Researcher: The target is an ABM domain-containing protein: MSATRFEVVATYTTLIGREADVLENLRALAEASRKEPGNLRYEYFQGVEDHSRIVILETYRTSEDFDAHRQTPHFQRIGAETIIPILESRTVSTFESHAD

The starting design is a 92-residue minibinder: GPPAPFRLEVELNLNPPEPRVKVRSLAPASEYSPARMAIIEILARYDVEVINRLIAIRAREGDPAAVRRLEILREMFKRAVLELFGISLDRR

In silico complex, binder last:
């Protein structure tokens, strides 16, 4: 039995000219996500030299908490319905880490 | 040796001229516990739902070419997951 955390690194490439829209929606999504009991971290960053590149770093207590995050009304409305359609691509890397 | 670390990477081109999927796992499926395989299935099933939602959005926008590309993307993703993990994502 090991104590693990569930880490998520999401990389978005936005559609040209939609960078500000994605960032504004991420502000709202981050605020709501940090209120989830299983969320330990939600940070996002825009590329200095490539403004279309956005990286999101998320940490959850468990993979079940990440699954719950994806089922929330705020993820469904902001992430799935608003942000996703204005992305060129999305890469999601998920992995376990040890809490010690 | 020690158990392989869990890492799953999924890349989806959501609005490109041509559909593209990359699914990469740090270890082969045979090295993952049943619990880790269940995590992979949950993550993959949800990515199918994300694609389905985007299909619905593009259909409402009246963009049948985008719908066609996303349907191809979805089937490519399902195939990649089946080939890598033996998980069937066909659901009703």
């Amino acid at each position: 039995m090991s104590a693990t955390r569930f880490e998520v690194v999401a990389t978005y490439t936005t559609l040209i000219g939609r960078e500000a829209d994605v960032l504004e929606n991420l502000r709202a999504l981050a605020e709501a996500s940090r209120k989830e009991p299983g969320n330990l971290r939600y940070e996002y960053f825009q590329g200095v030299e490539d403004h279309s590149r956005i990286v999101i770093l998320e940490t959850y207590r468990t993979s079940e908490d990440f699954d719950a995050h994806r089922q929330t009304p705020h993820f469904q409305r902001i992430g799935a319905e608003t942000i996703i359609p204005i992305l060129e691509s999305r890469t999601v890397s998920t992995f376990e880490s040890h809490a010690d | 040796g020690p158990p392989a670390p869990f890492r799953l990477e999924v890349e989806l081109n959501l609005n490109p001229p041509e559909p593209r999927v990359k699914v990469r796992s740090l270890a082969p499926a045979s090295e993952y516990s049943p619990a880790r395989m269940a995590i992979i299935e949950i993550l993959a099933r949800y990515d199918v739902e994300v694609i389905n939602r985007l299909i619905a959005i593009r259909a409402r926008e009246g963009d049948p070419a985008a719908v066609r590309r996303l349907e191809i993307l979805r089937e490519m993703f399902k195939r990649a997951v089946l080939e890598l993990f033996g998980i069937s994502l066909d659901r009703r």

Where do they meet?

Modeller: The binder's first strand and the following loop pair with the target strand running from Glu88 to Glu96. Its first helix lies against the target's helical surface, between Ser63 and Ile84. All structures and effects here are computed predictions, plausible but untested by experiment.

Researcher: Take Phe6Met with Leu12Gln. Binder Phe6 rests against target Phe6, Phe95 and Glu96, while Leu12 pairs backbones with target Arg90.

Modeller: This design is expected to be a far weaker binder than the start. No reliable pose emerges, so contacts cannot explain the loss, and neither change can be singled out.

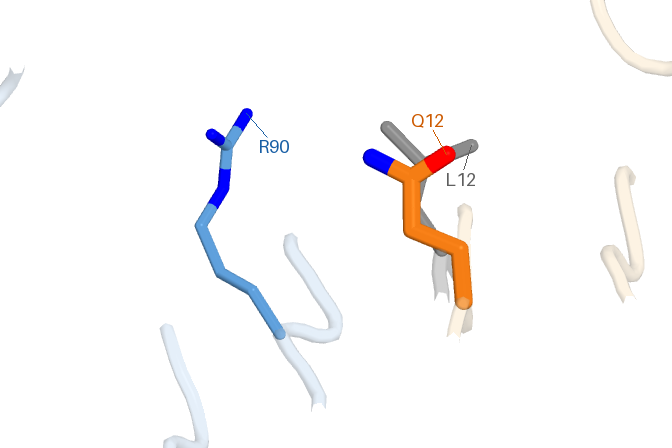
Leu12Gln overlaid on the earlier pose near target Arg90, with the old side chain gray, the new one orange and the target blue. The close-ups each come from a single predicted structure, whose polar contacts are dashed; the discussion ignores those that don't recur across predictions.

Researcher: What about Leu12Asp alone, at that same pairing with target Arg90?

Modeller: Again a far weaker binder is expected, with no dependable pose. Aspartate is short and a poor strand former, which may unsettle the pairing.

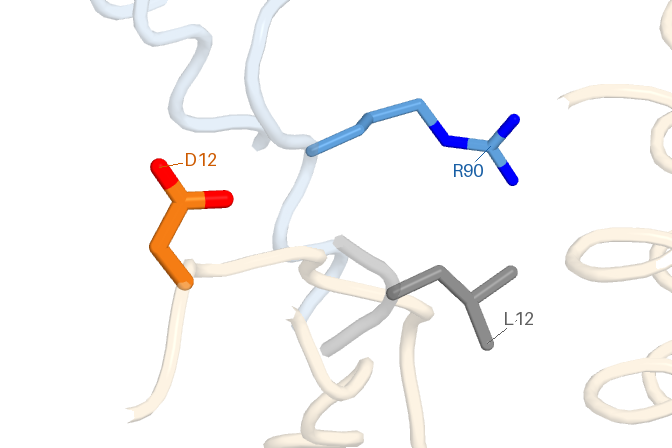
Leu12Asp overlaid on the earlier pose beside target Arg90.

Researcher: In the binder's helix, Tyr46 lies against target Arg70 and Phe75. What does Tyr46Phe do?

Modeller: It is expected to make a stronger binder, which becomes the current lead. The ring keeps both contacts, suggesting that the hydroxyl is unnecessary and perhaps costly to bury.

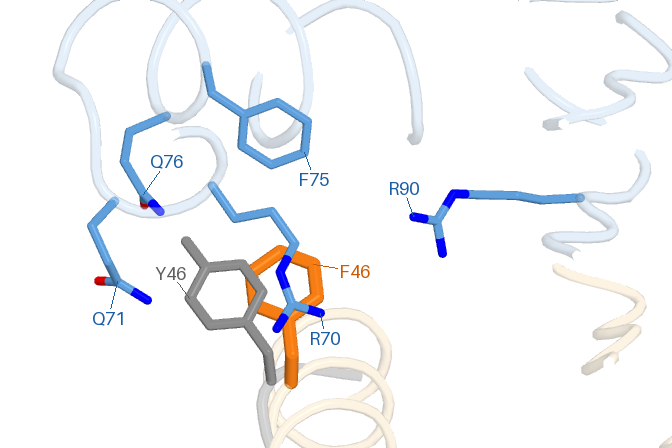
Tyr46Phe among target Arg70, Gln71, Phe75, Gln76 and Arg90.

Researcher: And Arg7Leu with Leu14Ile? Strand residue Arg7 hydrogen-bonds to target Ser93 and touches Phe95. Loop residue Leu14 meets target Leu87 and Arg90 and pairs with Glu88.

Modeller: Predicted binding is about the same, so the current lead stays. Leu7 keeps target Phe95, while binder Glu9 takes over the Ser93 bond. Ile14 keeps its backbone pairing and touches target Leu87, Glu88 and Ser89. Gains and losses may cancel.

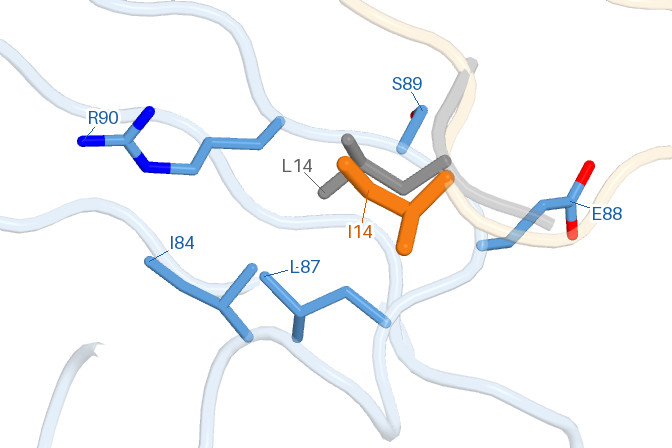
Leu14Ile with target Ile84, Leu87, Glu88, Ser89 and Arg90.

Researcher: The backbone of binder Leu8 hydrogen-bonds to target Thr94. How does Leu8Val fare?

Modeller: A comparable binder is expected, and the change is not kept. Valine preserves those bonds, probably because it sits comfortably in a strand.

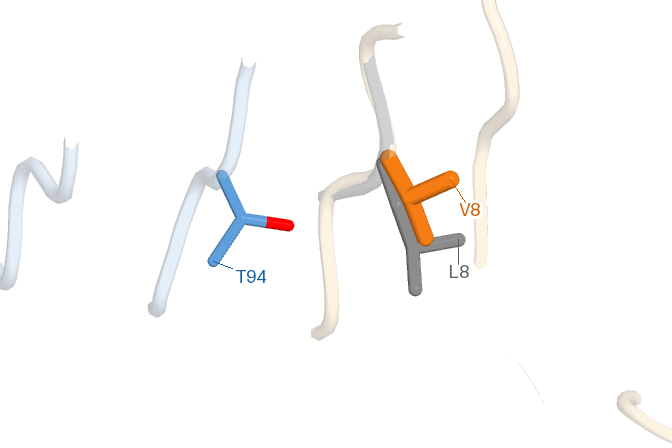
Leu8Val beside target Thr94.

Researcher: Consider Ile42Arg with Val50Leu in the helix, where Ile42 touches target Asp67 and Val50 touches target Ile84.

Modeller: This design is expected to be a stronger binder and becomes the current lead. Arg42 forms salt bridges with target Glu64 and Asp67 and a hydrogen bond with Ser63. Leu50 reaches target Ala80, Ile84 and Arg90. Matching the acidic patch and filling more space could both help, but their shares cannot be separated.

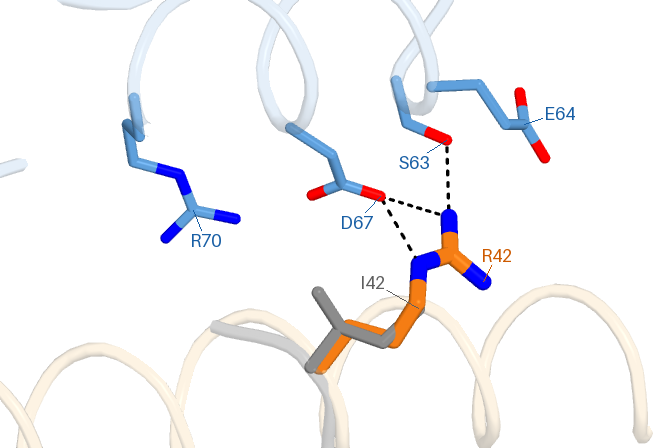
Ile42Arg with target Ser63, Glu64, Asp67 and Arg70.

Researcher: Binder Val10 pairs backbones with target Val92. What happens with Val10Tyr?

Modeller: A weaker binder than the current lead is expected. The pairing survives and tyrosine adds packing against target Val92, but binder Phe6 loses contact with target Thr94. The bulky ring may shift the strand's fit.

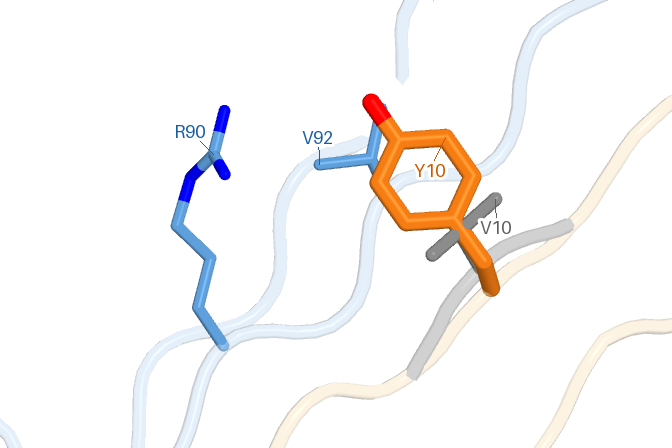
Val10Tyr near target Arg90 and Val92.

Researcher: How about Glu11Gln with Leu12Glu? Glu11 rests on target Thr91, and Leu12 pairs with target Arg90.

Modeller: Expected binding is level with the current lead, which stands. Both contacts persist, and Glu12 adds a salt bridge to target Arg90, while binder Leu50 loses target Ile84. Glutamate's reach may suit this spot better than aspartate's, though the surrounding designs also differ.

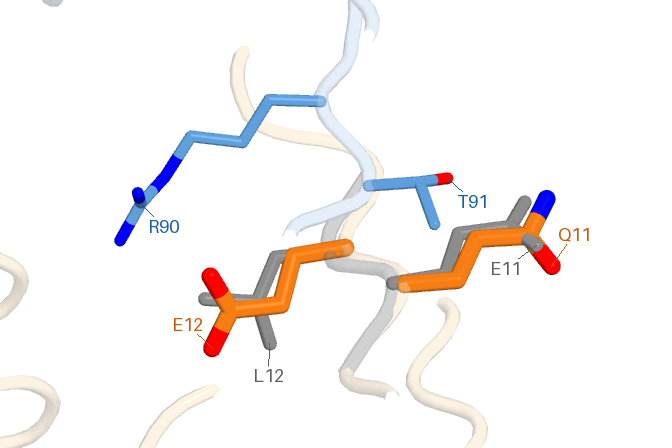
Leu12Glu and Glu11Gln with target Arg90 and Thr91.

Researcher: Suppose Leu8His accompanies Leu12Gln, replacing the leucines paired with target Thr94 and Arg90.

Modeller: That is expected to be a far weaker binder, and it cannot be placed reliably on the target. Both designs containing Leu12Gln fare badly, which casts suspicion on it, but neither isolates it.

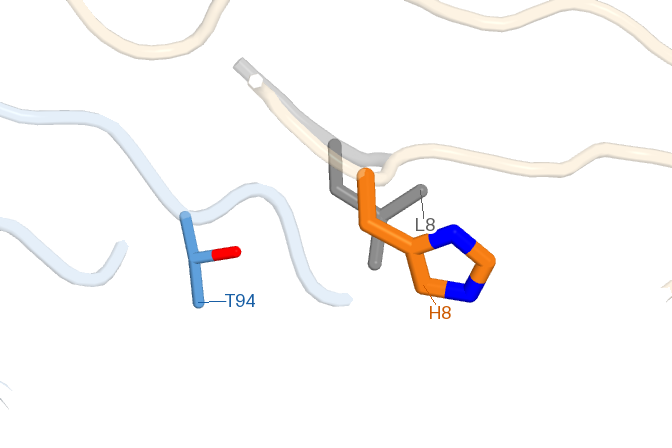
Leu8His overlaid on the earlier pose beside target Thr94.

Researcher: What of Glu9Ser with Arg36Ser? Strand residue Glu9 touches target Thr91 and Ser93, and helix residue Arg36 forms a salt bridge with target Glu96.

Modeller: Little difference in binding is predicted, and neither is kept. Ser9 hydrogen-bonds to target Ser93, while Ser36 has no lasting contact. The bridge may be dispensable, or the new bond may compensate.

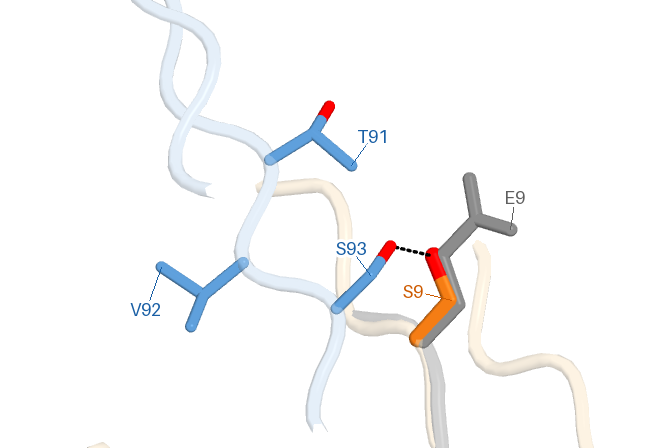
Glu9Ser with target Thr91, Val92 and Ser93.

Researcher: And Asn13Met with Leu43Asn? Strand residue Asn13 only grazes target Glu88 and Ser89, while helix residue Leu43 sits against target Phe66 and Thr94.

Modeller: The design is expected to bind about as well as the current lead, which remains. Met13 settles against target Glu88 and Ser89, and Asn43 hydrogen-bonds to target Arg70 and Thr94. These contacts may offset the lost leucine packing.

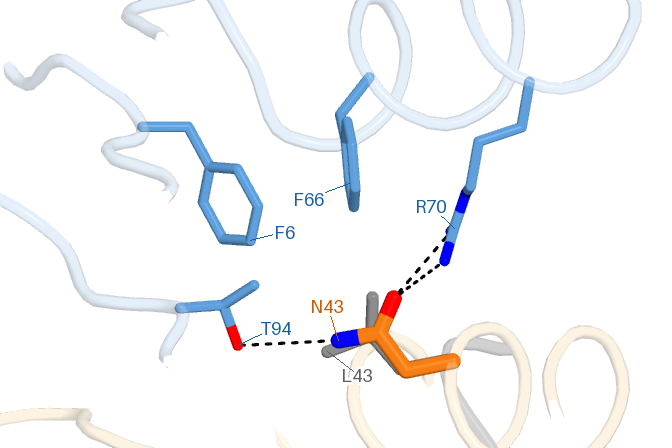
Leu43Asn among target Phe6, Phe66, Arg70 and Thr94.

Researcher: Does Glu9Thr matter, where the glutamate lies over target Thr91 and Ser93?

Modeller: Predicted binding is essentially unchanged, so Glu9 stays. Like serine, threonine hydrogen-bonds to target Ser93 and gives up Thr91, apparently an even trade.

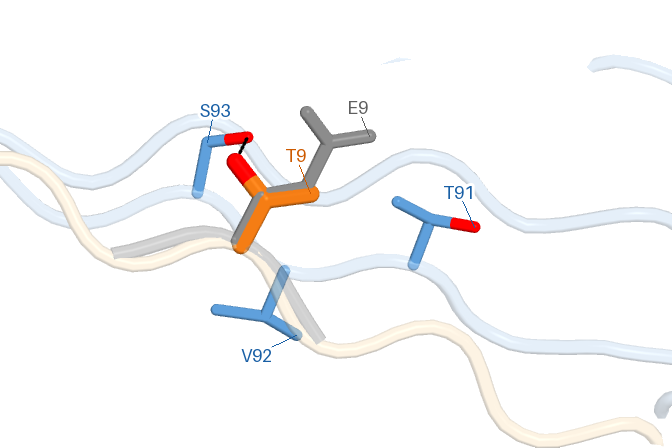
Glu9Thr with target Thr91, Val92 and Ser93.

Researcher: Take Arg7Val with Val10Ala. Arg7 contacts target Ser93 and Phe95, and Val10 pairs with target Val92.

Modeller: This one is expected to be a weaker binder than the current lead. Val7 keeps target Phe95 but loses the Ser93 bond, and Ala10 retains the pairing. Alanine may support the strand less well than valine, though either change could be responsible.

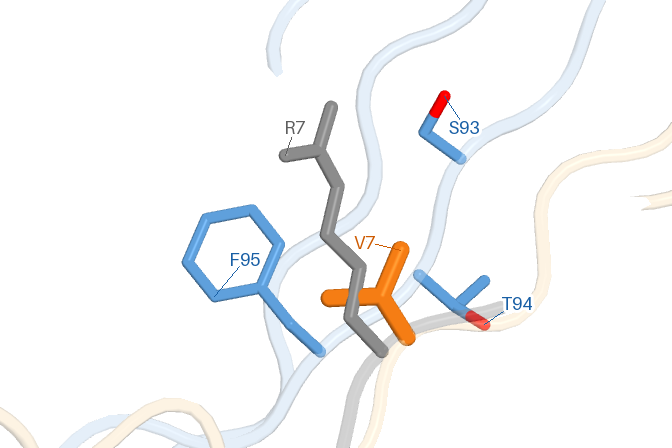
Arg7Val beside target Ser93, Thr94 and Phe95.

Researcher: What follows from Leu14Arg with Ile57Ala? Leu14 touches target Leu87 and pairs with Glu88, while helix residue Ile57 brushes target Ala80, Glu81 and Pro85.

Modeller: A far weaker binder is expected. Arg14 hydrogen-bonds to the target backbone at Ile84, Pro85 and Leu87, but binder Asn15 loses its bonds to target Leu87 and Glu88 and its contact with Leu15. Ala57 makes no consistent contact. Arginine may distort the loop, although trimming Ile57 could contribute.

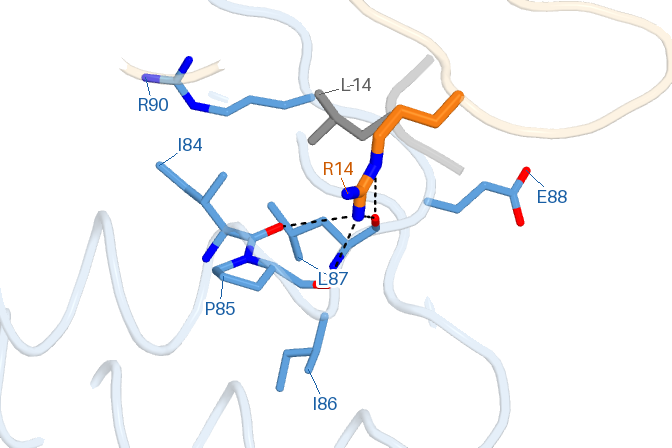
Leu14Arg with target Ile84, Pro85, Ile86, Leu87, Glu88 and Arg90.

Researcher: How about Pro16Gly with Arg36Gln? Loop residue Pro16 has no regular contact with the target, and Arg36 bridges to target Glu96.

Modeller: The result is expected to be a stronger binder and becomes the current lead. Gly16 and Gln36 only skim target Glu88 and Glu96, respectively, and binder Glu9 gains a hydrogen bond to target Ser93. These contacts explain little. Glycine might relax the loop, but its effect is not isolated.

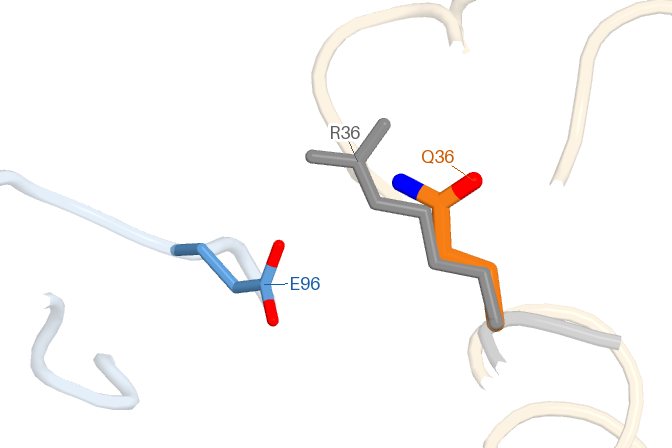
Arg36Gln near target Glu96.

Researcher: And Asn13Met with Leu43Ile? Asn13 lightly touches target Glu88 and Ser89, and Leu43 meets target Phe66 and Thr94.

Modeller: A similar binder is expected, so the current lead holds. Met13 again lies against target Glu88 and Ser89, while Ile43 keeps target Thr94 but loses Phe66, possibly balancing that gain.

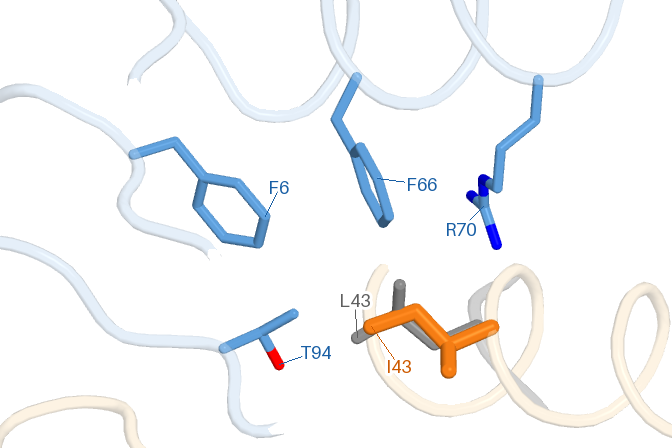
Leu43Ile among target Phe6, Phe66, Arg70 and Thr94.

Researcher: Which design ranks highest overall?

Modeller: The one carrying Tyr46Phe, Ile42Arg, Val50Leu, Pro16Gly and Arg36Gln, which is expected to be a far stronger binder than the start: GPPAPFRLEVELNLNGPEPRVKVRSLAPASEYSPAQMAIIERLARFDVELINRLIAIRAREGDPAAVRRLEILREMFKRAVLELFGISLDRR

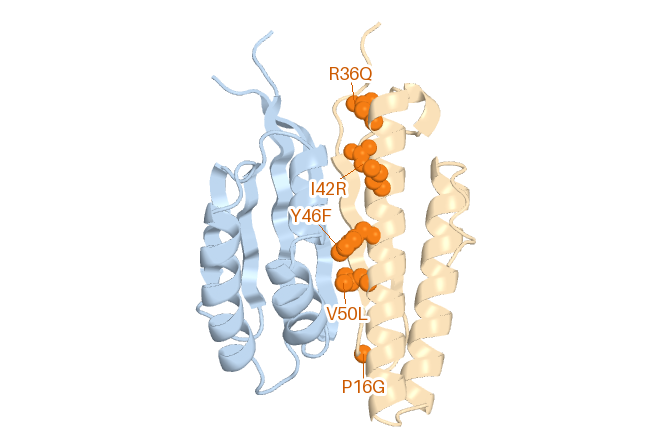
The final complex, with the target pale blue, the binder pale orange and side chains that differ from the start as orange spheres.

Researcher: So what does this target want from a binder?

Modeller: The predictions favor backbone pairing from binder positions 6, 8, 10, 12, 14 and 15 along the target strand. Leucine or valine suits position 8, valine suits 10, and leucine suits 12 and 14. Glu12 and Ile14 are tolerated in combination with other changes, and position 9 accepts small polar side chains.

On the binder's helix, they favor Phe46 against target Arg70 and Phe75, and positively charged Arg42 at the acidic patch together with hydrophobic Leu50. Binder Asp47 and Arg53 supply salt bridges to target Arg90 and Glu81. Flexible Gly16 and neutral Gln36 are favored as a pair.

They disfavor aspartate at binder position 12 and bulky tyrosine at 10, along with the combinations containing Gln12, Ala10 or Arg14.